# Designing a minibinder against an HPt domain-containing protein

The target was an HPt domain-containing protein from Rhodospirillales.

Target sequence: MDRDVSAIEAQIQAKLRDSFLASAQERLDLSINAFEEFVAERGEDALDAVARANHDLKGMGDSFGFPSITLIAMRIEEVLKSSPAGEPGPAQGLRECFQLMNSILAEGTDPGVEATAQQLG

Starting binder sequence: SEREKRIKEIEEERDDVEDVLFMINMHIKQLEDVVDFLKEIKEEIDEDEEELKEYIEKLEKTLEDMIKALKPFRKRKKKRLAILNKKLEEVKNQ

Predicted complex (target, then binder):
């Protein structure tokens, strides 16, 4: 058989990374869907779901080697706390954060906190 | 007020416990996924690769032991969470 320990260890690392990416994507999808529901219907439960999903993402990012995810989640929390999230300006800001987080998860590599901070402005 | 201060203290601990539970569940899920992967590749290893098979079996056992150690910790945190939720309801209903 052509397998050896190094190849298996590489496959384990990929499995761990893919497991994180899948979990993070699930939370991001929940956040995006809840946010669009909030924009449409202004439900308090929907906004709470956005806040909880991003709180989870904040904890996940640093712990699993994606500090940019943590940084973006922190920006989302700031916007939710300091702005009426349904207004066009704050809503566009949140959607841009979601888009950036989506792109990082789709790429599967963290671009670095300095690059991410620059894109967040 | 002292009532509002007590509520805030309970809510802060509840939130901390929920964060710990979230991370424990993520770690357990990841470990379980790796264990499942190891079981799959173990079925693919040729019988004449004894050293590789032994490595995989030792790694599988180590990961299963880690899951086993995490589950009682998760159970204790779930119990603490239930206690905090009950305390919060009691204080809020005063």
């Amino acid at each position: 058989m052509d397998r050896d320990v190094s190849a298996i260890e590489a496959q384990i690392q990929a499995k761990l990374r893919d497991s994180f990416l899948a979990s993070a994507q699930e939370r991001l999808d929940l956040s995006i869907n809840a946010f669009e529901e909030f924009v449409a219907e202004r439900g308090e439960d929907a906004l709470d779901a956005v806040a909880r999903a991003n709180h989870d993402l904040k904890g996940m990012g640093d712990s699993f080697g994606f500090p940019s995810i943590t940084l973006i989640a922190m920006r989302i929390e700031e916007v939710l706390k300091s702005s009426p999230a349904g207004e066009p300006g704050p809503a566009q800001g949140l959607r841009e954060c979601f888009q950036l987080m989506n792109s990082i998860l789709a790429e599967g590599t963290d671009p670095g906190v300095e690059a991410t901070a620059q894109q967040l402005g | 007020s002292e009532r509002e201060k007590r509520i805030k203290e309970i809510e802060e601990e509840r939130d901390d416990v929920e964060d710990v539970l979230f991370m424990i569940n993520m770690h357990i899920k990841q470990l379980e996924d790796v264990v499942d992967f190891l079981k799959e590749i173990k079925e693919e290893i040729d019988e004449d690769e004894e050293e590789l098979k032994e490595y995989i079996e030792k790694l599988e056992k180590t990961l299963e032991d880690m899951i086993k150690a995490l589950k009682p910790f998760r159970k204790r945190k779930k119990k603490r969470l239930a206690i905090l939720n009950k305390k919060l309801e009691e204080v809020k209903n005063q």

None of these binders was made or assayed, so every structure and every effect on binding is a prediction.

## The middle of the first helix

The first design changed the binder's methionine 23 to arginine and leucine 59 to isoleucine. It scored far below its parent, the best design so far, which was still the starting sequence. Met23, on the first helix, had rested against the target's Phe64, while Leu59, on the second, had only grazed the target's Ile12. The variant could not be placed reliably. A charge beside an aromatic patch may have been costly, but the mutations were not separated.

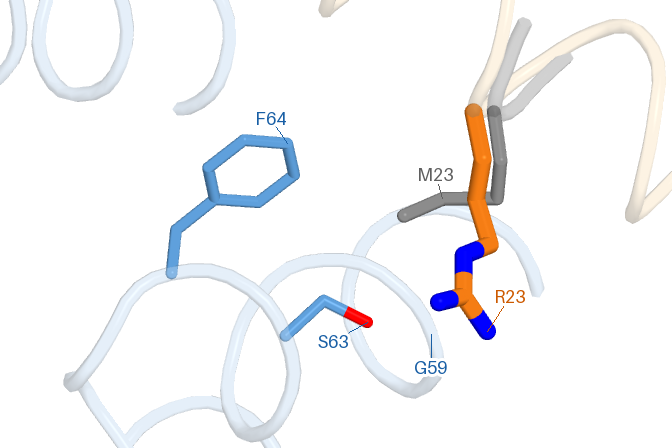
Methionine 23 to arginine near the target's Gly59, Ser63 and Phe64, with the old side chain gray, the new one orange and target residues blue. These views use one predicted model apiece and draw its polar contacts as dashes; the text goes by what most predictions agree on, which may be fewer bonds.

Changing phenylalanine 22 to aspartate and methionine 26 to leucine was predicted to diminish binding sharply. The binder's Phe22 had lain against the target's Arg27, Asp56 and Met60, and its Met26 against Met60 and Phe64. No dependable model of the complex emerged. Aspartate removed a broad ring and probably brought a negative charge near the target's Asp56, making it the likelier cause.

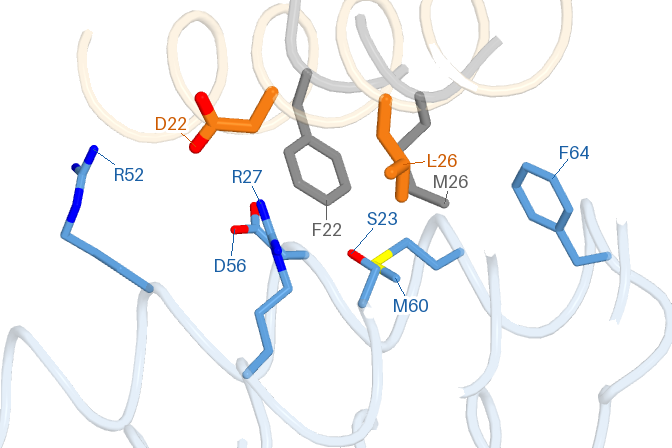
Phenylalanine 22 to aspartate and methionine 26 to leucine, with the target's Arg27, Asp56, Met60 and Phe64.

## The second helix

With isoleucine 56 changed to tyrosine and leucine 59 to tryptophan, the next design scored below the parent. The binder's Ile56 had contacted the target's Ile8, and Leu59 had sat just within reach of Ile12. The variant's position on the target was uncertain. Two bulky rings may have crowded the interface or disturbed the binder's own helix packing.

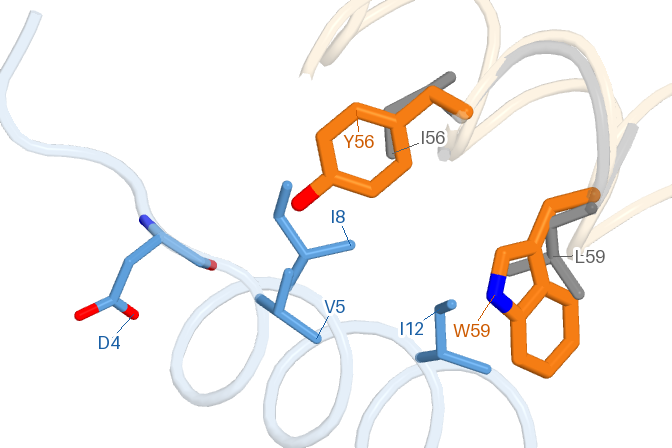
Isoleucine 56 to tyrosine and leucine 59 to tryptophan, overlaid on the parent's pose near the target's Val5, Ile8 and Ile12.

## Around the target's Met60 and Phe64

Glutamine 30 to phenylalanine, together with aspartate 33 to glutamate, was predicted to boost binding. The binder's Gln30 had touched the target's Leu16 and Phe64 and hydrogen-bonded to the Leu16 backbone. Phe30 gave up that bond but spread across Leu16, Ser19, Phe20 and Phe64, a largely nonpolar patch that plausibly suited a ring better than an amide.

The binder's Glu33 kept the hydrogen bond that Asp33 had made to the target's Ser19. Elsewhere, the binder's Lys29 gained a hydrogen bond to the target's Ser23, and Met26 lost contact with the target's Met60. Neither mutation could be credited alone, and both were carried forward in the new parent.

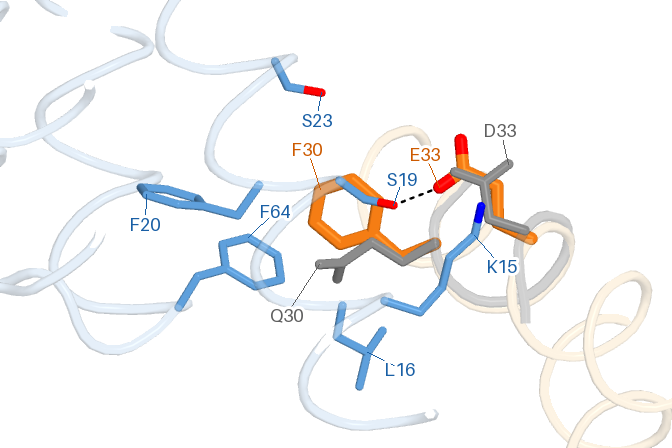
Glutamine 30 to phenylalanine and aspartate 33 to glutamate, with the target's Leu16, Ser19, Phe20 and Phe64.

A single mutation, phenylalanine 22 to tyrosine, scored far below that parent. The binder's ring had fitted against the target's Arg27, Asp56 and Met60, yet adding just a hydroxyl left no convincing bound arrangement. Given the earlier aspartate result, the site seemed to prefer a nonpolar ring, perhaps lacking room or a hydrogen-bond partner for the extra oxygen.

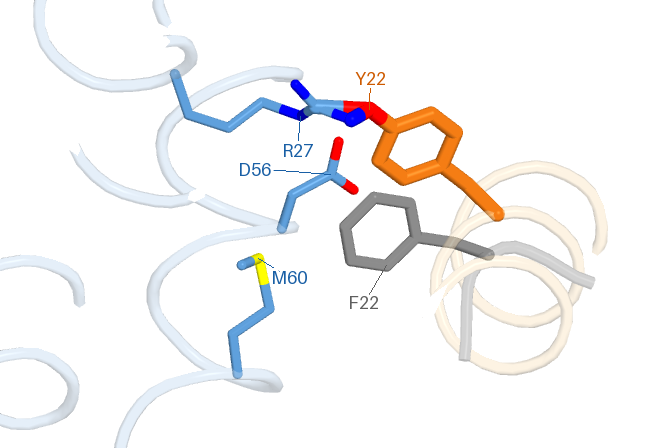
Phenylalanine 22 to tyrosine beside the target's Arg27, Asp56 and Met60.

Next came lysine 29 to asparagine with glutamate 51 to leucine, which greatly diminished predicted binding. The shorter Asn29 lost the hydrogen bond to the target's Ser23, and the binder's position 51 had no lasting target contact before or after. The binder's Phe30 and Val34 came away from the target's Phe20 and Leu16, respectively, while its Met26 and Phe37 reached the target's Met60 and Lys15. Asparagine favors helices less than lysine does, which may have contributed, but these shifts did not clearly explain so large a drop.

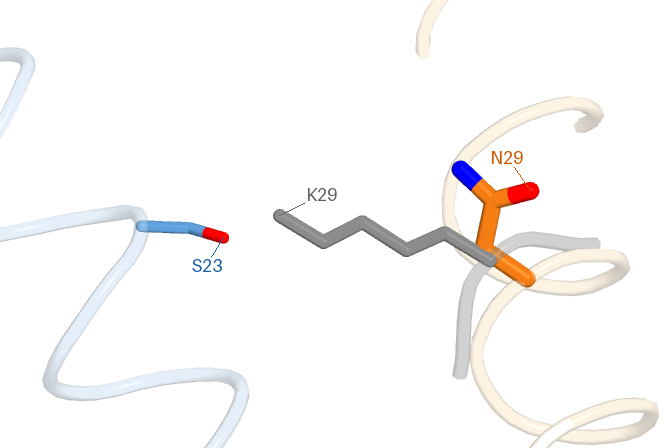
Lysine 29 to asparagine near the target's Ser23.

Methionine 26 to leucine, now on its own, scored above the parent and was kept. The binder's Met26 had touched only the target's Phe64, whereas Leu26 met both Met60 and Phe64. The branched, less flexible leucine probably fitted this hydrophobic surface more snugly. The binder's Phe30 also gained contact with the target's Ser23, and Phe37 with Lys15, although Val34 drew back from the target's Ile12. Despite the different parent, this result pointed to Asp22 as the problem in the second design.

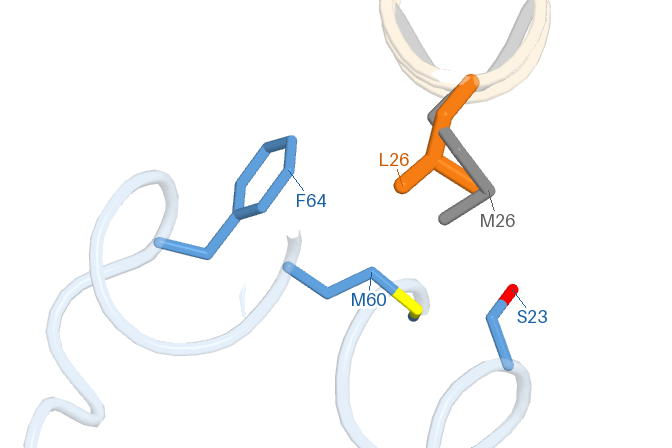
Methionine 26 to leucine, with the target's Ser23, Met60 and Phe64.

## Along the length of the binding face

A design combining aspartate 15 to phenylalanine with valine 34 to isoleucine scored about level with the parent, which was retained. The binder's Asp15 had made no persistent contact, but Phe15 lay against the target's Arg52 and His55. Ile34 settled onto the target's Ile12, which Val34 had only brushed. Meanwhile the binder's Asp19 lost its hydrogen bond to the target's His55, possibly offsetting the added packing.

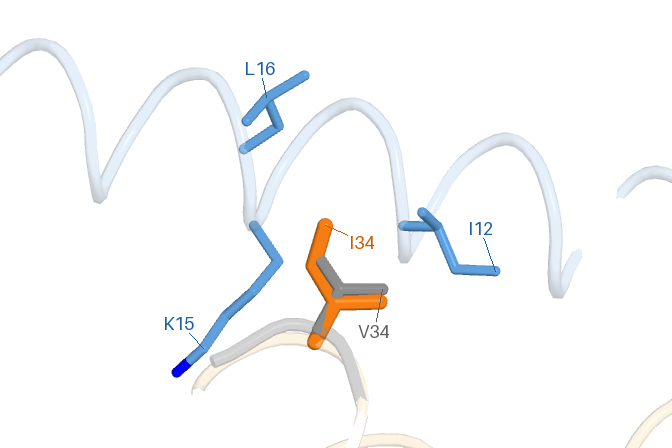
Valine 34 to isoleucine near the target's Ile12, Lys15 and Leu16.

Predicted binding was much diminished by leucine 26 to glycine with glutamate 44 to aspartate. The binder's Leu26 had covered the target's Met60 and Phe64, and Glu44 had formed a salt bridge with the target's Arg3. The variant found no well-defined placement. Glycine removed the hydrophobic side chain and could have loosened the helix, while the shorter aspartate may have fallen short of the arginine.

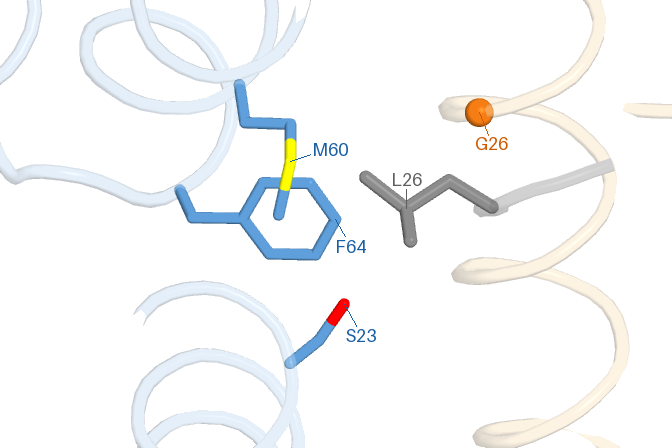
Leucine 26 to glycine, with the target's Ser23, Met60 and Phe64.

Leucine 26 to alanine, paired with leucine 38 to tyrosine, also scored far below the parent. Alanine offered only a methyl group to the target's Met60 and Phe64, and tyrosine added bulk where the binder's Leu38 had met the target's Ile12. Again the complex could not be modelled with confidence. Because alanine suits helices, lost packing was a better common explanation for the two small residues than flexibility, although each came with a second mutation.

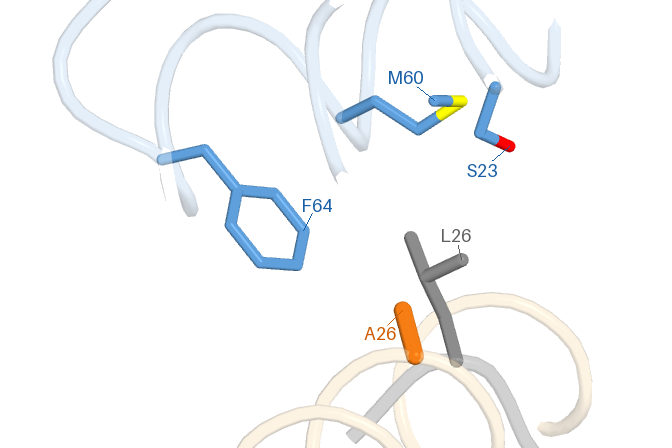
Leucine 26 to alanine, facing the target's Met60 and Phe64.

Isoleucine 10 to leucine left predicted binding essentially unchanged and was not adopted. Neither side chain engaged the target consistently. The binder's Met23 lost a contact with the target's Gly59, at no evident cost.

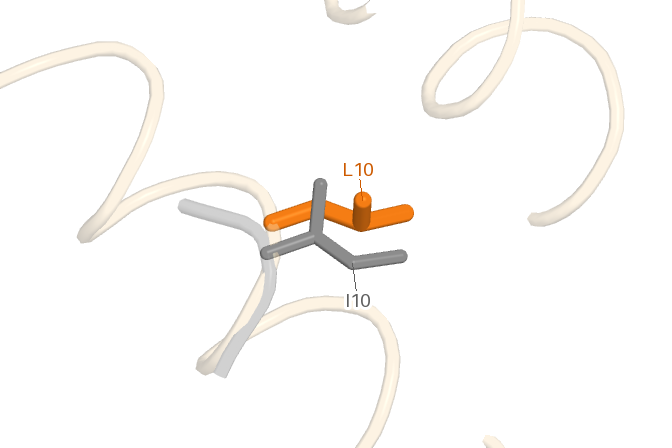
Isoleucine 10 to leucine, with no target residue close enough to be drawn.

The design carrying phenylalanine 30 to leucine and isoleucine 41 to valine scored well below the parent, a large drop. The binder's Leu30 still touched the target's Ser19 and Phe64 but no longer reached Phe20 or Ser23. At the binder's position 41, valine exchanged glancing contacts with the target's Arg3 and Gln11 for packing against Met1. The reduced coverage at position 30 suggested that this patch needed the breadth of a ring, though valine may have shared the blame.

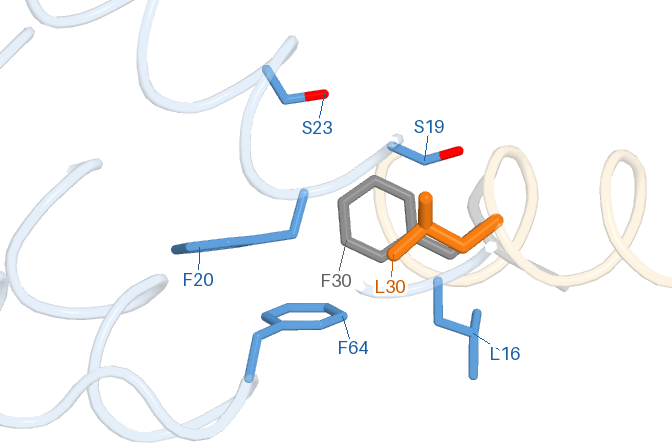
Phenylalanine 30 to leucine, with the target's Leu16, Ser19, Phe20, Ser23 and Phe64.

Mutating phenylalanine 37 to arginine and leucine 52 to valine was predicted to diminish binding severely. The binder's Phe37 had lain along the target's Gln11 and Lys15, and its Leu52 against Arg3, Asp4 and Ile8. No trustworthy placement remained. Arginine may have been repelled by the target's Lys15, and valine may have been too short to preserve the second helix's contacts.

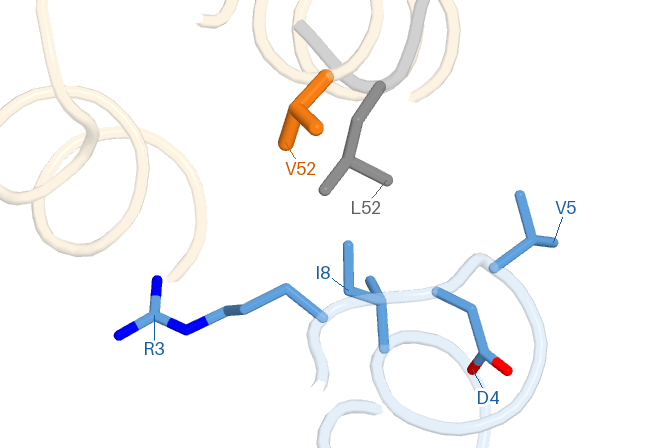
Leucine 52 to valine, overlaid on the parent's pose near the target's Arg3, Asp4, Val5 and Ile8.

Methionine 23 to lysine with phenylalanine 37 to threonine likewise scored far below the parent. The binder's Lys23 touched the target's Gly59, as methionine had, but Thr37 lost the target's Gln11 and scarcely reached Lys15. New contacts from the binder's Val34 and Ile41 to the target's Ile12 and Gln11 did not compensate. Both the missing ring and a charge near nonpolar surface were plausible causes, each echoing an earlier arginine mutation.

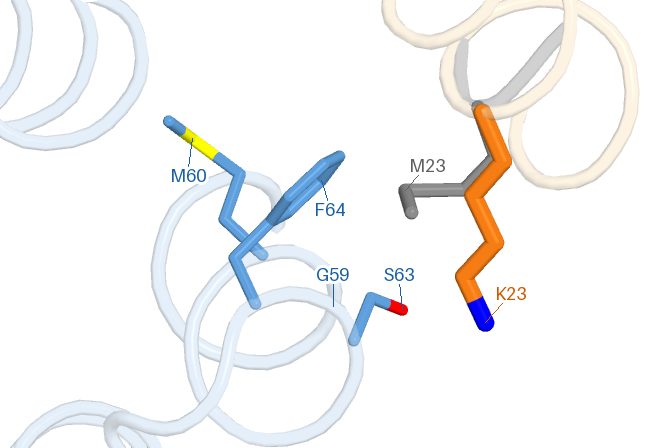
Methionine 23 to lysine, with the target's Gly59, Met60, Ser63 and Phe64.

## The edge at the target's His55 and the binder's outer surface

Aspartate 15 to phenylalanine returned, this time with aspartate 19 to glycine, and the pair was predicted to boost binding. Where the binder's Asp15 had made no stable contact, Phe15 rested on the target's Ala51, Arg52 and His55, and its backbone hydrogen-bonded to Arg52. Gly19 surrendered the aspartate's hydrogen bond and packing with the target's His55, only skimming that region. The binder's Val34 regained the target's Ile12, while its Phe30 and Leu38 lost the target's Ser23 and Ile12, respectively.

Phe15 had brought no net gain when paired with Ile34 and with Asp19 still present. Removing that neighboring side chain may have let the ring settle closer, though neither mutation was tried alone. This design became the parent.

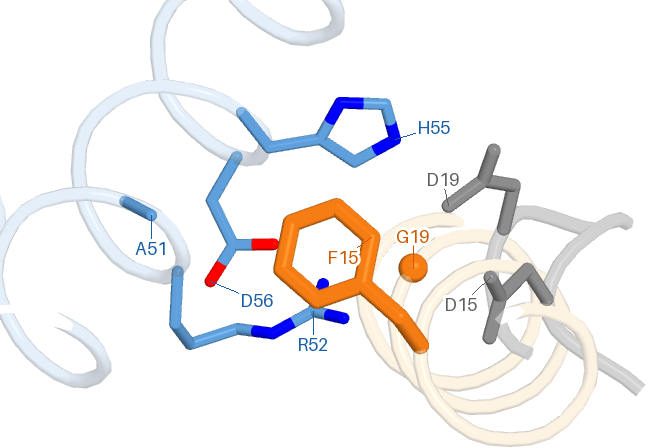
Aspartate 15 to phenylalanine and aspartate 19 to glycine, with the target's Ala51, Arg52, His55 and Asp56.

Glutamate 50 to threonine scored on a par with the parent and was not kept. This second-helix position made no sustained target contact with either residue. The binder's Phe15 lost its backbone hydrogen bond to the target's Arg52, suggesting that this bond mattered little.

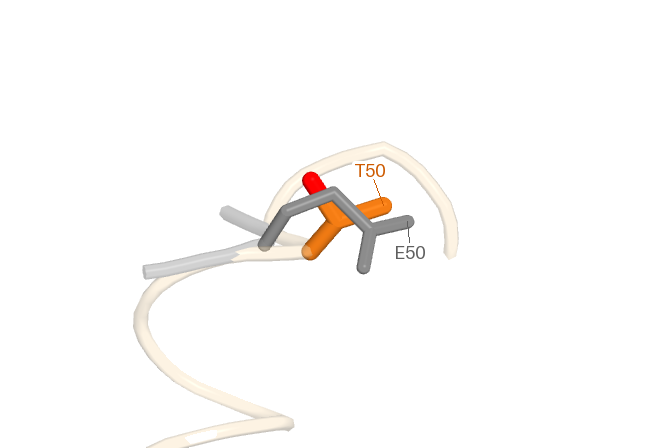
Glutamate 50 to threonine, with no target residue near enough to be shown.

## What the target wants from a binder

The best design carried Phe15, Gly19, Leu26, Phe30 and Glu33. It scored far above the starting sequence, and its interface was predicted with confidence.

Final binder sequence: SEREKRIKEIEEERFDVEGVLFMINLHIKFLEEVVDFLKEIKEEIDEDEEELKEYIEKLEKTLEDMIKALKPFRKRKKKRLAILNKKLEEVKNQ

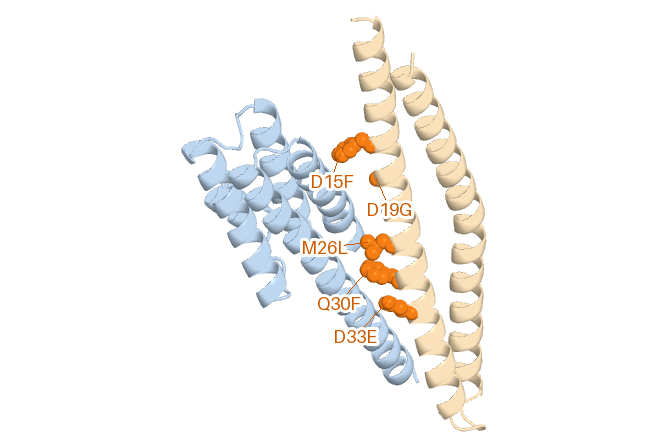
The whole final complex, with the target pale blue, the binder pale orange and the side chains that differ from the start as orange spheres.

The predictions favored a nonpolar stripe along the binder's first helix. At its center, Phe22 met the target's Arg27, Asp56 and Met60, Leu26 covered Met60 and Phe64, and Phe30 spanned Leu16, Ser19, Phe20 and Phe64. The preferences for phenylalanine over tyrosine at 22 and leucine over methionine at 26 were the clearest, since each was tested alone. The binder's Met23 and His27 flanked this center, against the target's Gly59 and Met60 and its Phe64, respectively.

At one end, the predictions favored the binder's Phe15 with Gly19, beside the target's Arg52 and His55. At the other, the binder's Val34 and Phe37 covered the region around the target's Ile12, its Ile41, Leu52 and Ile56 gathered on the target's Ile8, and its Tyr55 lay on the target's Val5. Polar links ran from the binder's Glu18, Glu33 and Tyr55 to the target's Arg52, Ser19 and Glu9, respectively.

The predictions argued against polar groups at binder position 22. With less certainty, because the mutations came in pairs, they also disfavored positive charges at 23 and 37, smaller side chains at 26, 30, 37 and 52, bulky rings at 38, 56 and 59, and Asn29 together with Leu51.